Mutations in a minibinder against a fibrinogen C-terminal domain protein

The starting design was a 65-residue minibinder with three helices and one strand, modelled against a fibrinogen C-terminal domain-containing protein from the ananassae subgroup.

Target sequence: MDGSVDFDRNWTQYRDGFGNLRGEFFLGLEKVHLITQSRHHELLIRLGKVNGSTDFVQYDNFRIGSEKDSYPLESVGNPTGGAGDSLIEHHLNIKFSTIDRDNDVACRNCASYMGGGWWFNNCGYSNLNGRFYKDGKTEDENGIIWGSWHEYDWSVSLTFVEMMIRPKPF

Starting design: MEEEDLDWRKNDDEVQLIIKRRDGGDDDEDDDDDDDERVRRLQRSLLRYLSENYDISIADFDEIL

Structure prediction before any mutation:
Amino acid sequence: MDGSVDFDRNWTQYRDGFGNLRGEFFLGLEKVHLITQSRHHELLIRLGKVNGSTDFVQYDNFRIGSEKDSYPLESVGNPTGGAGDSLIEHHLNIKFSTIDRDNDVACRNCASYMGGGWWFNNCGYSNLNGRFYKDGKTEDENGIIWGSWHEYDWSVSLTFVEMMIRPKPF
Amino acid sequence: MEEEDLDWRKNDDEVQLIIKRRDGGDDDEDDDDDDDERVRRLQRSLLRYLSENYDISIADFDEIL
Repeated sequence: MDGSVDFDRNWTQYRDGFGNLRGEFFLGLEKVHLITQSRHHELLIRLGKVNGSTDFVQYDNFRIGSEKDSYPLESVGNPTGGAGDSLIEHHLNIKFSTIDRDNDVACRNCASYMGGGWWFNNCGYSNLNGRFYKDGKTEDENGIIWGSWHEYDWSVSLTFVEMMIRPKPF
Repeated sequence: MEEEDLDWRKNDDEVQLIIKRRDGGDDDEDDDDDDDERVRRLQRSLLRYLSENYDISIADFDEIL
């Protein structure tokens, strides 16, 4: 019943994008970089738990850097929304990492441990590219997580994510 | 809240989707015109961006949009 896309992808795949808009999808870091460098953008993240609860967080100045610098999360601005912030304290100014390109701050490869590419510190409080679990739970702490919204319970895996950007009015 | 989401849905001509995760539930039902129209708008927004920057190519995706 699920058309799920594998998010345990390498650097080239995260750079260029994968999936499809009717199913699971990742746009590609190069496109995100070019879009957010050309104009200031707002970021909206909508989240859902297995029990049907939903919430969101919106950031007012989202930008990532270039591939030369490993697509660092350069800015998110100020958060609003009930899901809370899981980017600023541990992921801001952090390079993007994938299983085959370990740019994290930890001794271990966070992308291999967490099951997807992300701006991993050691390793952090969020990963929207983690492994999907239909029952919303994981024993391996490698699920889809937004720590501020689920009490930093790493056995939780979210079942719905939409991460979107739009140009900011002047 | 759906009211906050309505602002983003009403003005989605320049919205770009970065990440989408879900199990493929009931969103694919025949009479769900809002979801089909939203996907078409996102496809159009992405294709417009690509045409302005990359000579319209979908080779960057591992499957057809």

The binder's strand, Gln16 to Arg21, formed backbone hydrogen bonds with the target's Phe25 and Leu27 on one side and Val161, Met163 and Ile165 on the other. The first helix set Trp8 against the target's Leu44, Gln58 and Met164, while the second lay across target Leu21, Leu27 and Ile35. All structures and outcomes here are computed: a predicted interface score, rather than an experiment, decided how each variant compared with the baseline, the best design up to that point.

The first variant combined E2S, D5E, R9Y and Y54N, and it scored above the starting design. Binder Arg9 had made no lasting contact, whereas Tyr9 hydrogen-bonded to the target's Arg46 and Glu162 and rested against Met164. Binder Glu5 kept the salt bridge to target Arg46 and also reached Phe56. Ser2 only grazed the target, and Asn54 gave up a contact with target Leu34. The tyrosine was a plausible source of the gain, though it was not tested alone. All four mutations entered the baseline.

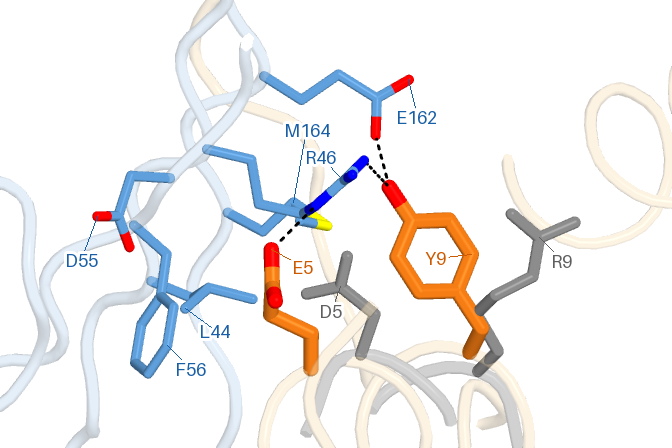
D5E and R9Y near target Arg46, Phe56, Glu162 and Met164, with old side chains in gray, new ones in orange and target residues in blue. Dashes in these pictures mark polar contacts in a single prediction; only those that persist from model to model count as bonds in the text.

With I18V, D23L and I58M, the design scored level with the baseline, which stayed in place. Binder Val18 kept the backbone bonds and the contacts with target Val32, Met163 and Ile165, losing only Phe62. Leu23 touched the target's Phe132 and Lys134 as the aspartate had, and position 58 stayed off the interface. A slightly smaller branched side chain appeared tolerable at position 18.

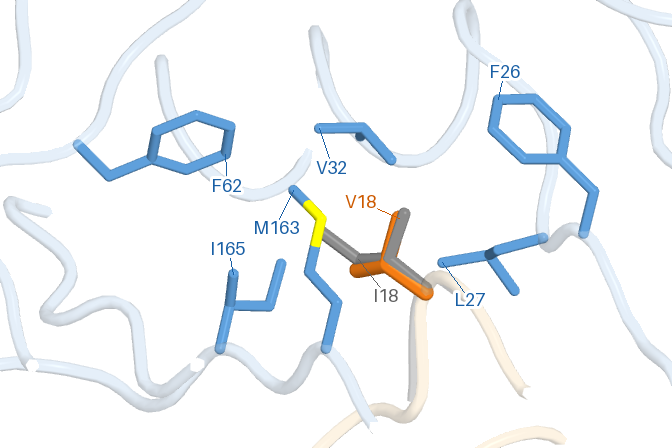
I18V among target Val32, Phe62, Met163 and Ile165.

A variant carrying E14L, K20R and D23F underperformed by a wide margin in silico. Binder Leu14 still touched target Pro167 but, lacking a charge, lost the salt bridge to Arg39. Arg20 kept the strand's backbone bond to target Phe25, and Phe23 met the same neighbours as before. The lost salt bridge and some rearranged strand contacts may have contributed, but no single mutation could be blamed.

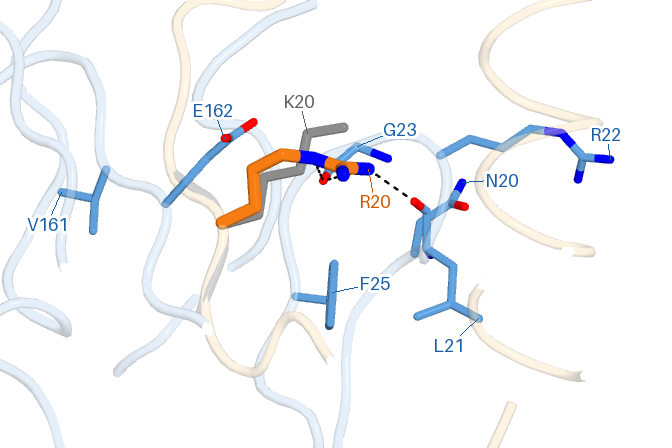
K20R beside target Leu21, Gly23 and Phe25.

Q16R, L17P and L65Y together scored below the baseline. Binder Arg16 kept its backbone bond to target Ile165 but no longer lay against that side chain or Ile35. Pro17 retained only target Phe25, losing Leu21 and Glu162, and the salt bridge from binder Arg38 to target Glu162 disappeared. Tyr65 made no stable contact. Proline lacks an amide hydrogen and fits poorly within a strand, which may have added to the cost.

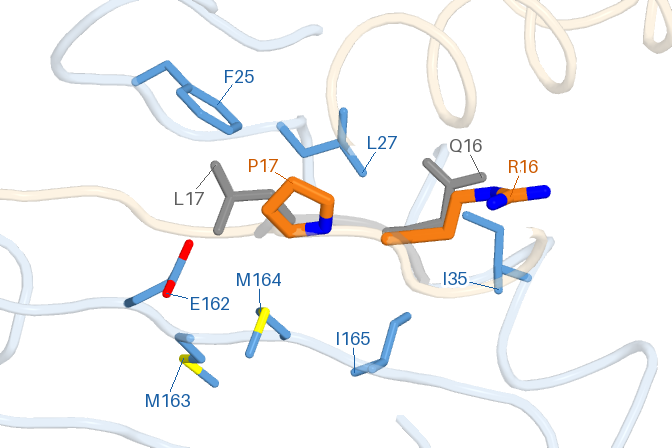
L17P and Q16R near target Phe25, Ile35, Glu162 and Ile165.

Next came D7E, L17K and I64R, which scored far below the baseline. The prediction could not place this binder reliably, so its contacts could not be read. In the baseline, binder Asp7 paired with target Arg166, Leu17 sat against target Leu21, Phe25 and Glu162, and Ile64 was free. Putting a charge into the largely nonpolar setting of position 17 was one possible cause.

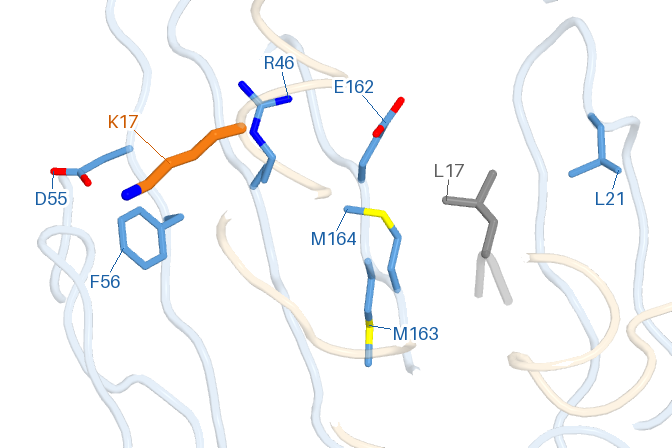
L17K near target Leu21, Glu162 and Met164, with the variant laid onto the earlier design's pose.

The combination of Y9V, D23E, L42M and L65Y underperformed in silico. Binder Val9 lost all of the tyrosine's contacts with target Arg46, Glu162 and Met164, as might be expected of a short side chain with no hydroxyl. Glu23 gained a salt bridge to target Lys134, while Met42 and Tyr65 offered little. The new charge pair evidently did not make up for the losses.

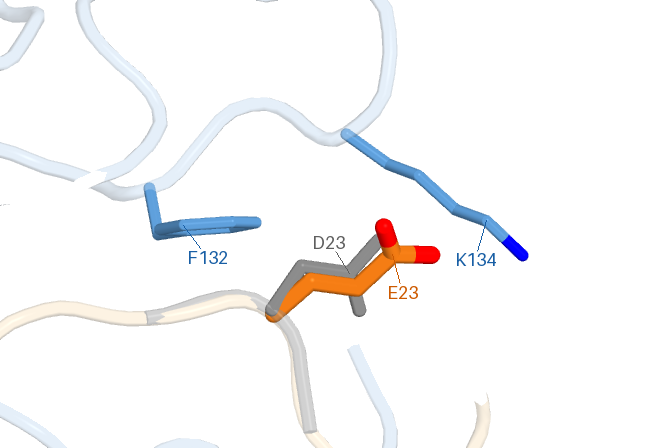
D23E beside target Phe132 and Lys134.

Y9F, R38Q, Q43R and L46I also gave a score below the baseline. Without the hydroxyl, binder Phe9 formed no hydrogen bonds and only brushed target Glu162 and Met164. Gln38 replaced a salt bridge to target Glu162 with a neutral hydrogen bond, Arg43 left target Leu21, and Ile46 stayed on target Leu27. Weaker polar pairing around the target's Glu162 was a reasonable explanation, although the salt bridge from binder Glu14 was lost too.

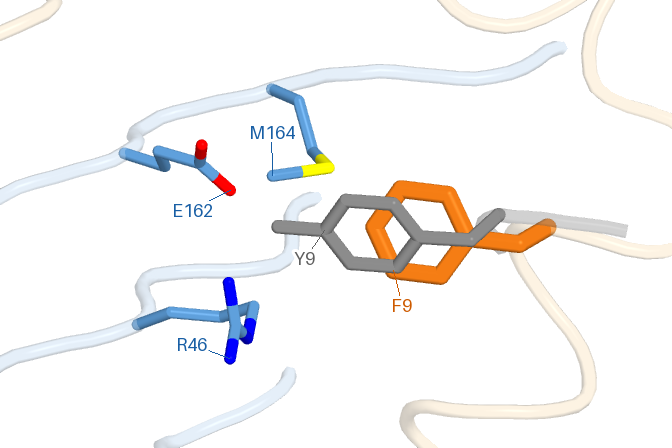
Y9F near target Arg46, Glu162 and Met164.

When Y9F was joined by L17T, L42K and F61L, the baseline again outperformed the variant. This time the binder's Phe9 ring stayed against target Arg46 and Met164, but the hydrogen bonds were still missing. Thr17 traded target Leu21 and Glu162 for Met164, Lys42 made no lasting contact, and Leu61 reached target Lys31. The result suggested that a ring alone could not replace Tyr9, with the caveat that position 17 had also changed.

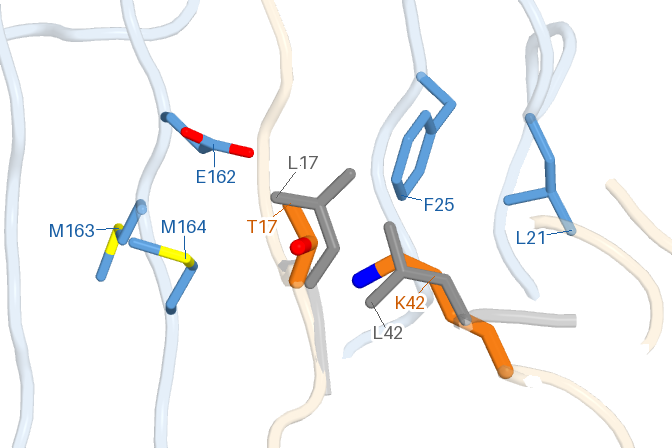
L17T and L42K near target Leu21, Phe25 and Met164.

L17I, made on its own, scored below the baseline. Binder Ile17 kept target Phe25 and Glu162 but lost Leu21. Binder Lys20 also shifted, exchanging its hydrogen bond to the backbone of target Leu21 for a salt bridge with Glu162. Since leucine and isoleucine have the same size and similar hydrophobicity, shape probably mattered, with branching next to the backbone fitting less well here.

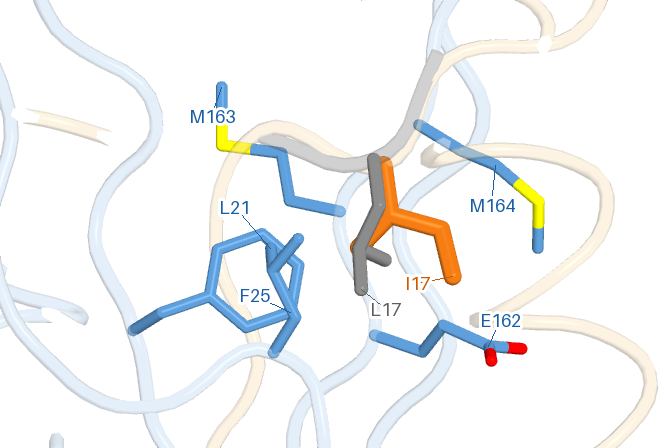
L17I among target Leu21, Phe25 and Glu162.

A variant with D23P, Y49F and I64F outperformed the baseline in silico. Binder Ile64 had made no stable contact, but Phe64 settled against the target's Gly17, Leu21, Phe25, Leu27 and Lys31, engaging the third helix with a largely nonpolar patch. Phe49 lost a hydrogen bond to the backbone of target Ile35 while spreading over Leu34, Ile35 and Ser38. Pro23 kept target Phe132 and released Lys134. Covering the patch with an aromatic ring seemed the likeliest benefit, though it was not isolated, and all three mutations were carried forward.

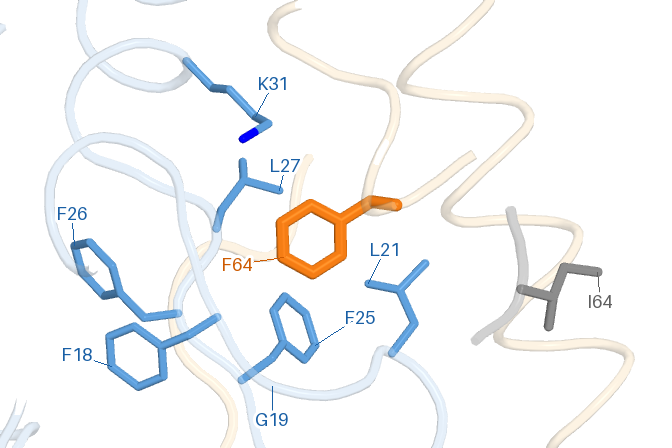
I64F near target Leu21, Phe25, Leu27 and Lys31, with the old binder laid onto the new pose.

The single mutation E4P scored above this baseline and was kept. Binder Glu4 had touched target Phe56 and hydrogen-bonded to Gln58, while Pro4 retained only Phe56, so the contacts did not explain the gain. Proline often suits the start of a helix, and it may have steadied this one while presenting a nonpolar ring to the target's phenylalanine.

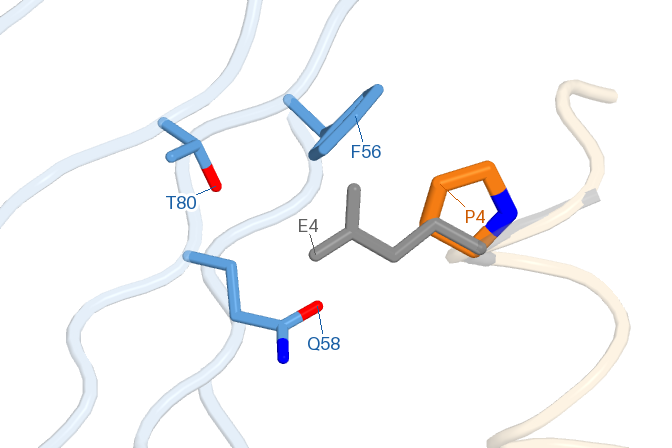
E4P beside target Phe56 and Gln58.

E5D, V15W and E63M brought the score far below the baseline. Binder Trp15 spread from target Met164 onto Glu42, Leu44, Ile165 and Arg166, the surface already used by binder Trp8. The first helix lost several holds: Asp5 left target Arg46 and Phe56, Asp7 lost target Arg166, and Trp8 lost target Glu42. Met63 touched target Gly17. Because the starting design's Asp5 had reached target Arg46, competition between the tryptophans seemed a better explanation than the shorter acid.

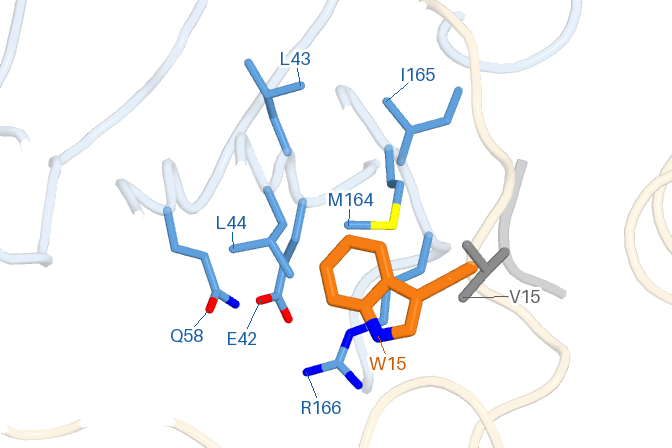
V15W near target Glu42, Leu44, Met164 and Arg166.

The variant with S2G, R22A, D35N and E63I underperformed in silico. Binder Ala22 kept a backbone bond to target Glu24 but lost the hydrogen bond to the backbone of the target's own Arg22, which binder Asn35 now contacted. Ile63 reached target Gly17 and Phe18, Gly2 remained marginal, and binder Met1 left target Arg46. These small exchanges did not clearly account for the drop.

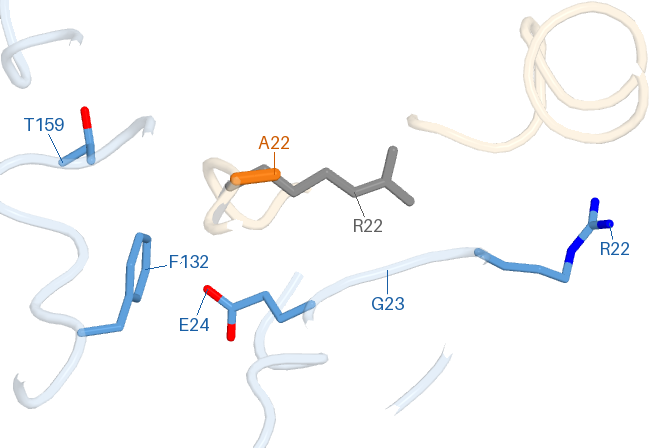
R22A near target Arg22, Gly23 and Glu24.

Together, I18A, K20R and F49M scored far below the baseline. The pose shifted, with the binder's strand slipping by one residue. Ala18 took over Ile19's place at target Phe26 and Met163, and Arg20 occupied the site that Arg21 had held, pairing with target Glu24. Binder Tyr9 lost target Arg46, Glu14 lost target Arg39, and Met49 kept only target Ile35. Alanine was probably too small to anchor the strand at position 18, and the extra arginine may have made the slip easier.

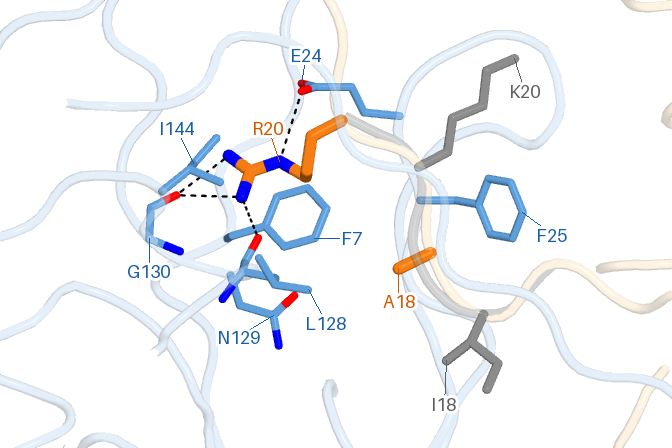
K20R and I18A, with target Phe7, Glu24, Leu128 and Ile144.

I19V, D32Q and L46I left the score essentially unchanged and were not adopted. Binder Val19 preserved the contacts with target Phe26 and Met163, including the backbone bond. Gln32 lost a salt bridge to the target's Arg22, and Ile46 gave up a faint contact with target Leu27. Those interactions seemed dispensable, unless a new salt bridge between binder Glu63 and target Lys31 compensated.

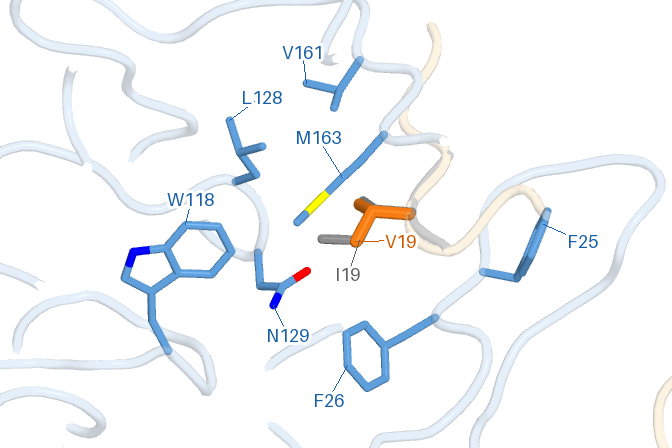
I19V among target Phe25, Phe26, Val161 and Met163.

K20R alone scored on a par with the baseline and was not kept either. Binder Arg20 maintained the backbone bond to target Phe25, added hydrogen bonds to the backbone of Leu21 and Gly23, and touched Glu162. The extra contacts brought no clear gain. This suggested that the earlier large drops involving K20R depended on the accompanying mutations.

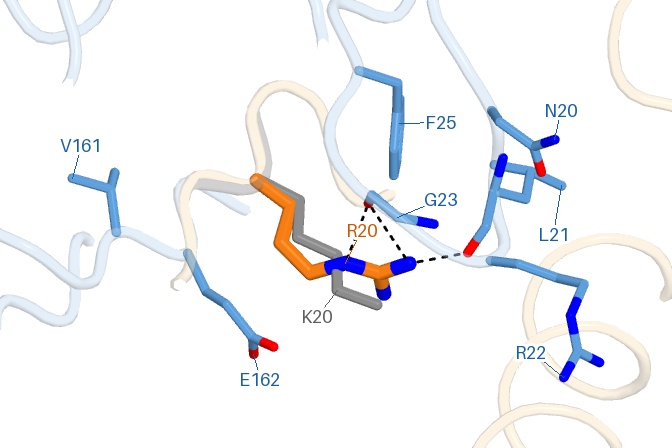
K20R beside target Leu21, Gly23, Phe25 and Glu162.

The best design overall was therefore the E4P variant, carrying E2S, E4P, D5E, R9Y, D23P, Y49F, Y54N and I64F. It scored far above the starting design, and its interface was predicted with confidence.

Final design: MSEPELDWYKNDDEVQLIIKRRPGGDDDEDDDDDDDERVRRLQRSLLRFLSENNDISIADFDEFL

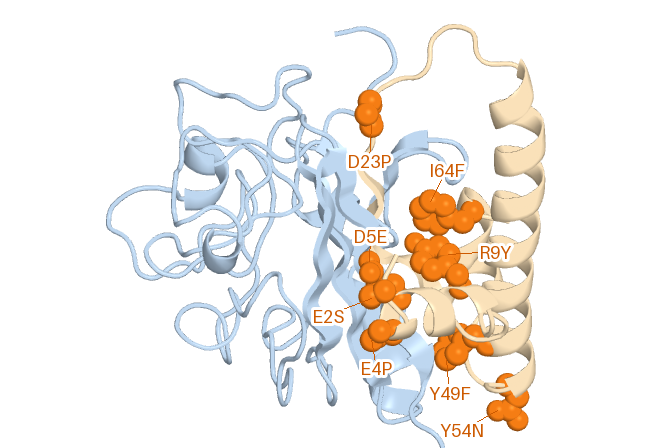
The whole final complex, with the target in pale blue, the binder in pale orange and side chains that differ from the start as orange spheres.

For this target, the predictions favored a binder strand held in register from position 16 to 21, with leucine at 17 and branched hydrophobic residues at 18 and 19, where valine was tolerated. Lysine or arginine served at 20. Binder Arg21, paired with target Glu24, and Trp8 made extensive contacts, though neither was mutated. In the first helix, the predictions favored proline at 4, an acid at 5 facing target Arg46, and tyrosine at 9 to bridge target Arg46 and Glu162. The best design also used phenylalanine at 64 on the target's Leu21, Phe25 and Leu27 patch, phenylalanine at 49 on target Ile35, and salt bridges from Asp7, Glu14 and Arg38.

The clearest change to avoid was replacing Leu17, since even isoleucine lowered the score. Variants that removed the hydroxyl at 9, lost the acid at 14, placed tryptophan at 15 or cut position 18 to alanine also fared worse in the predictions, although each carried other mutations as well.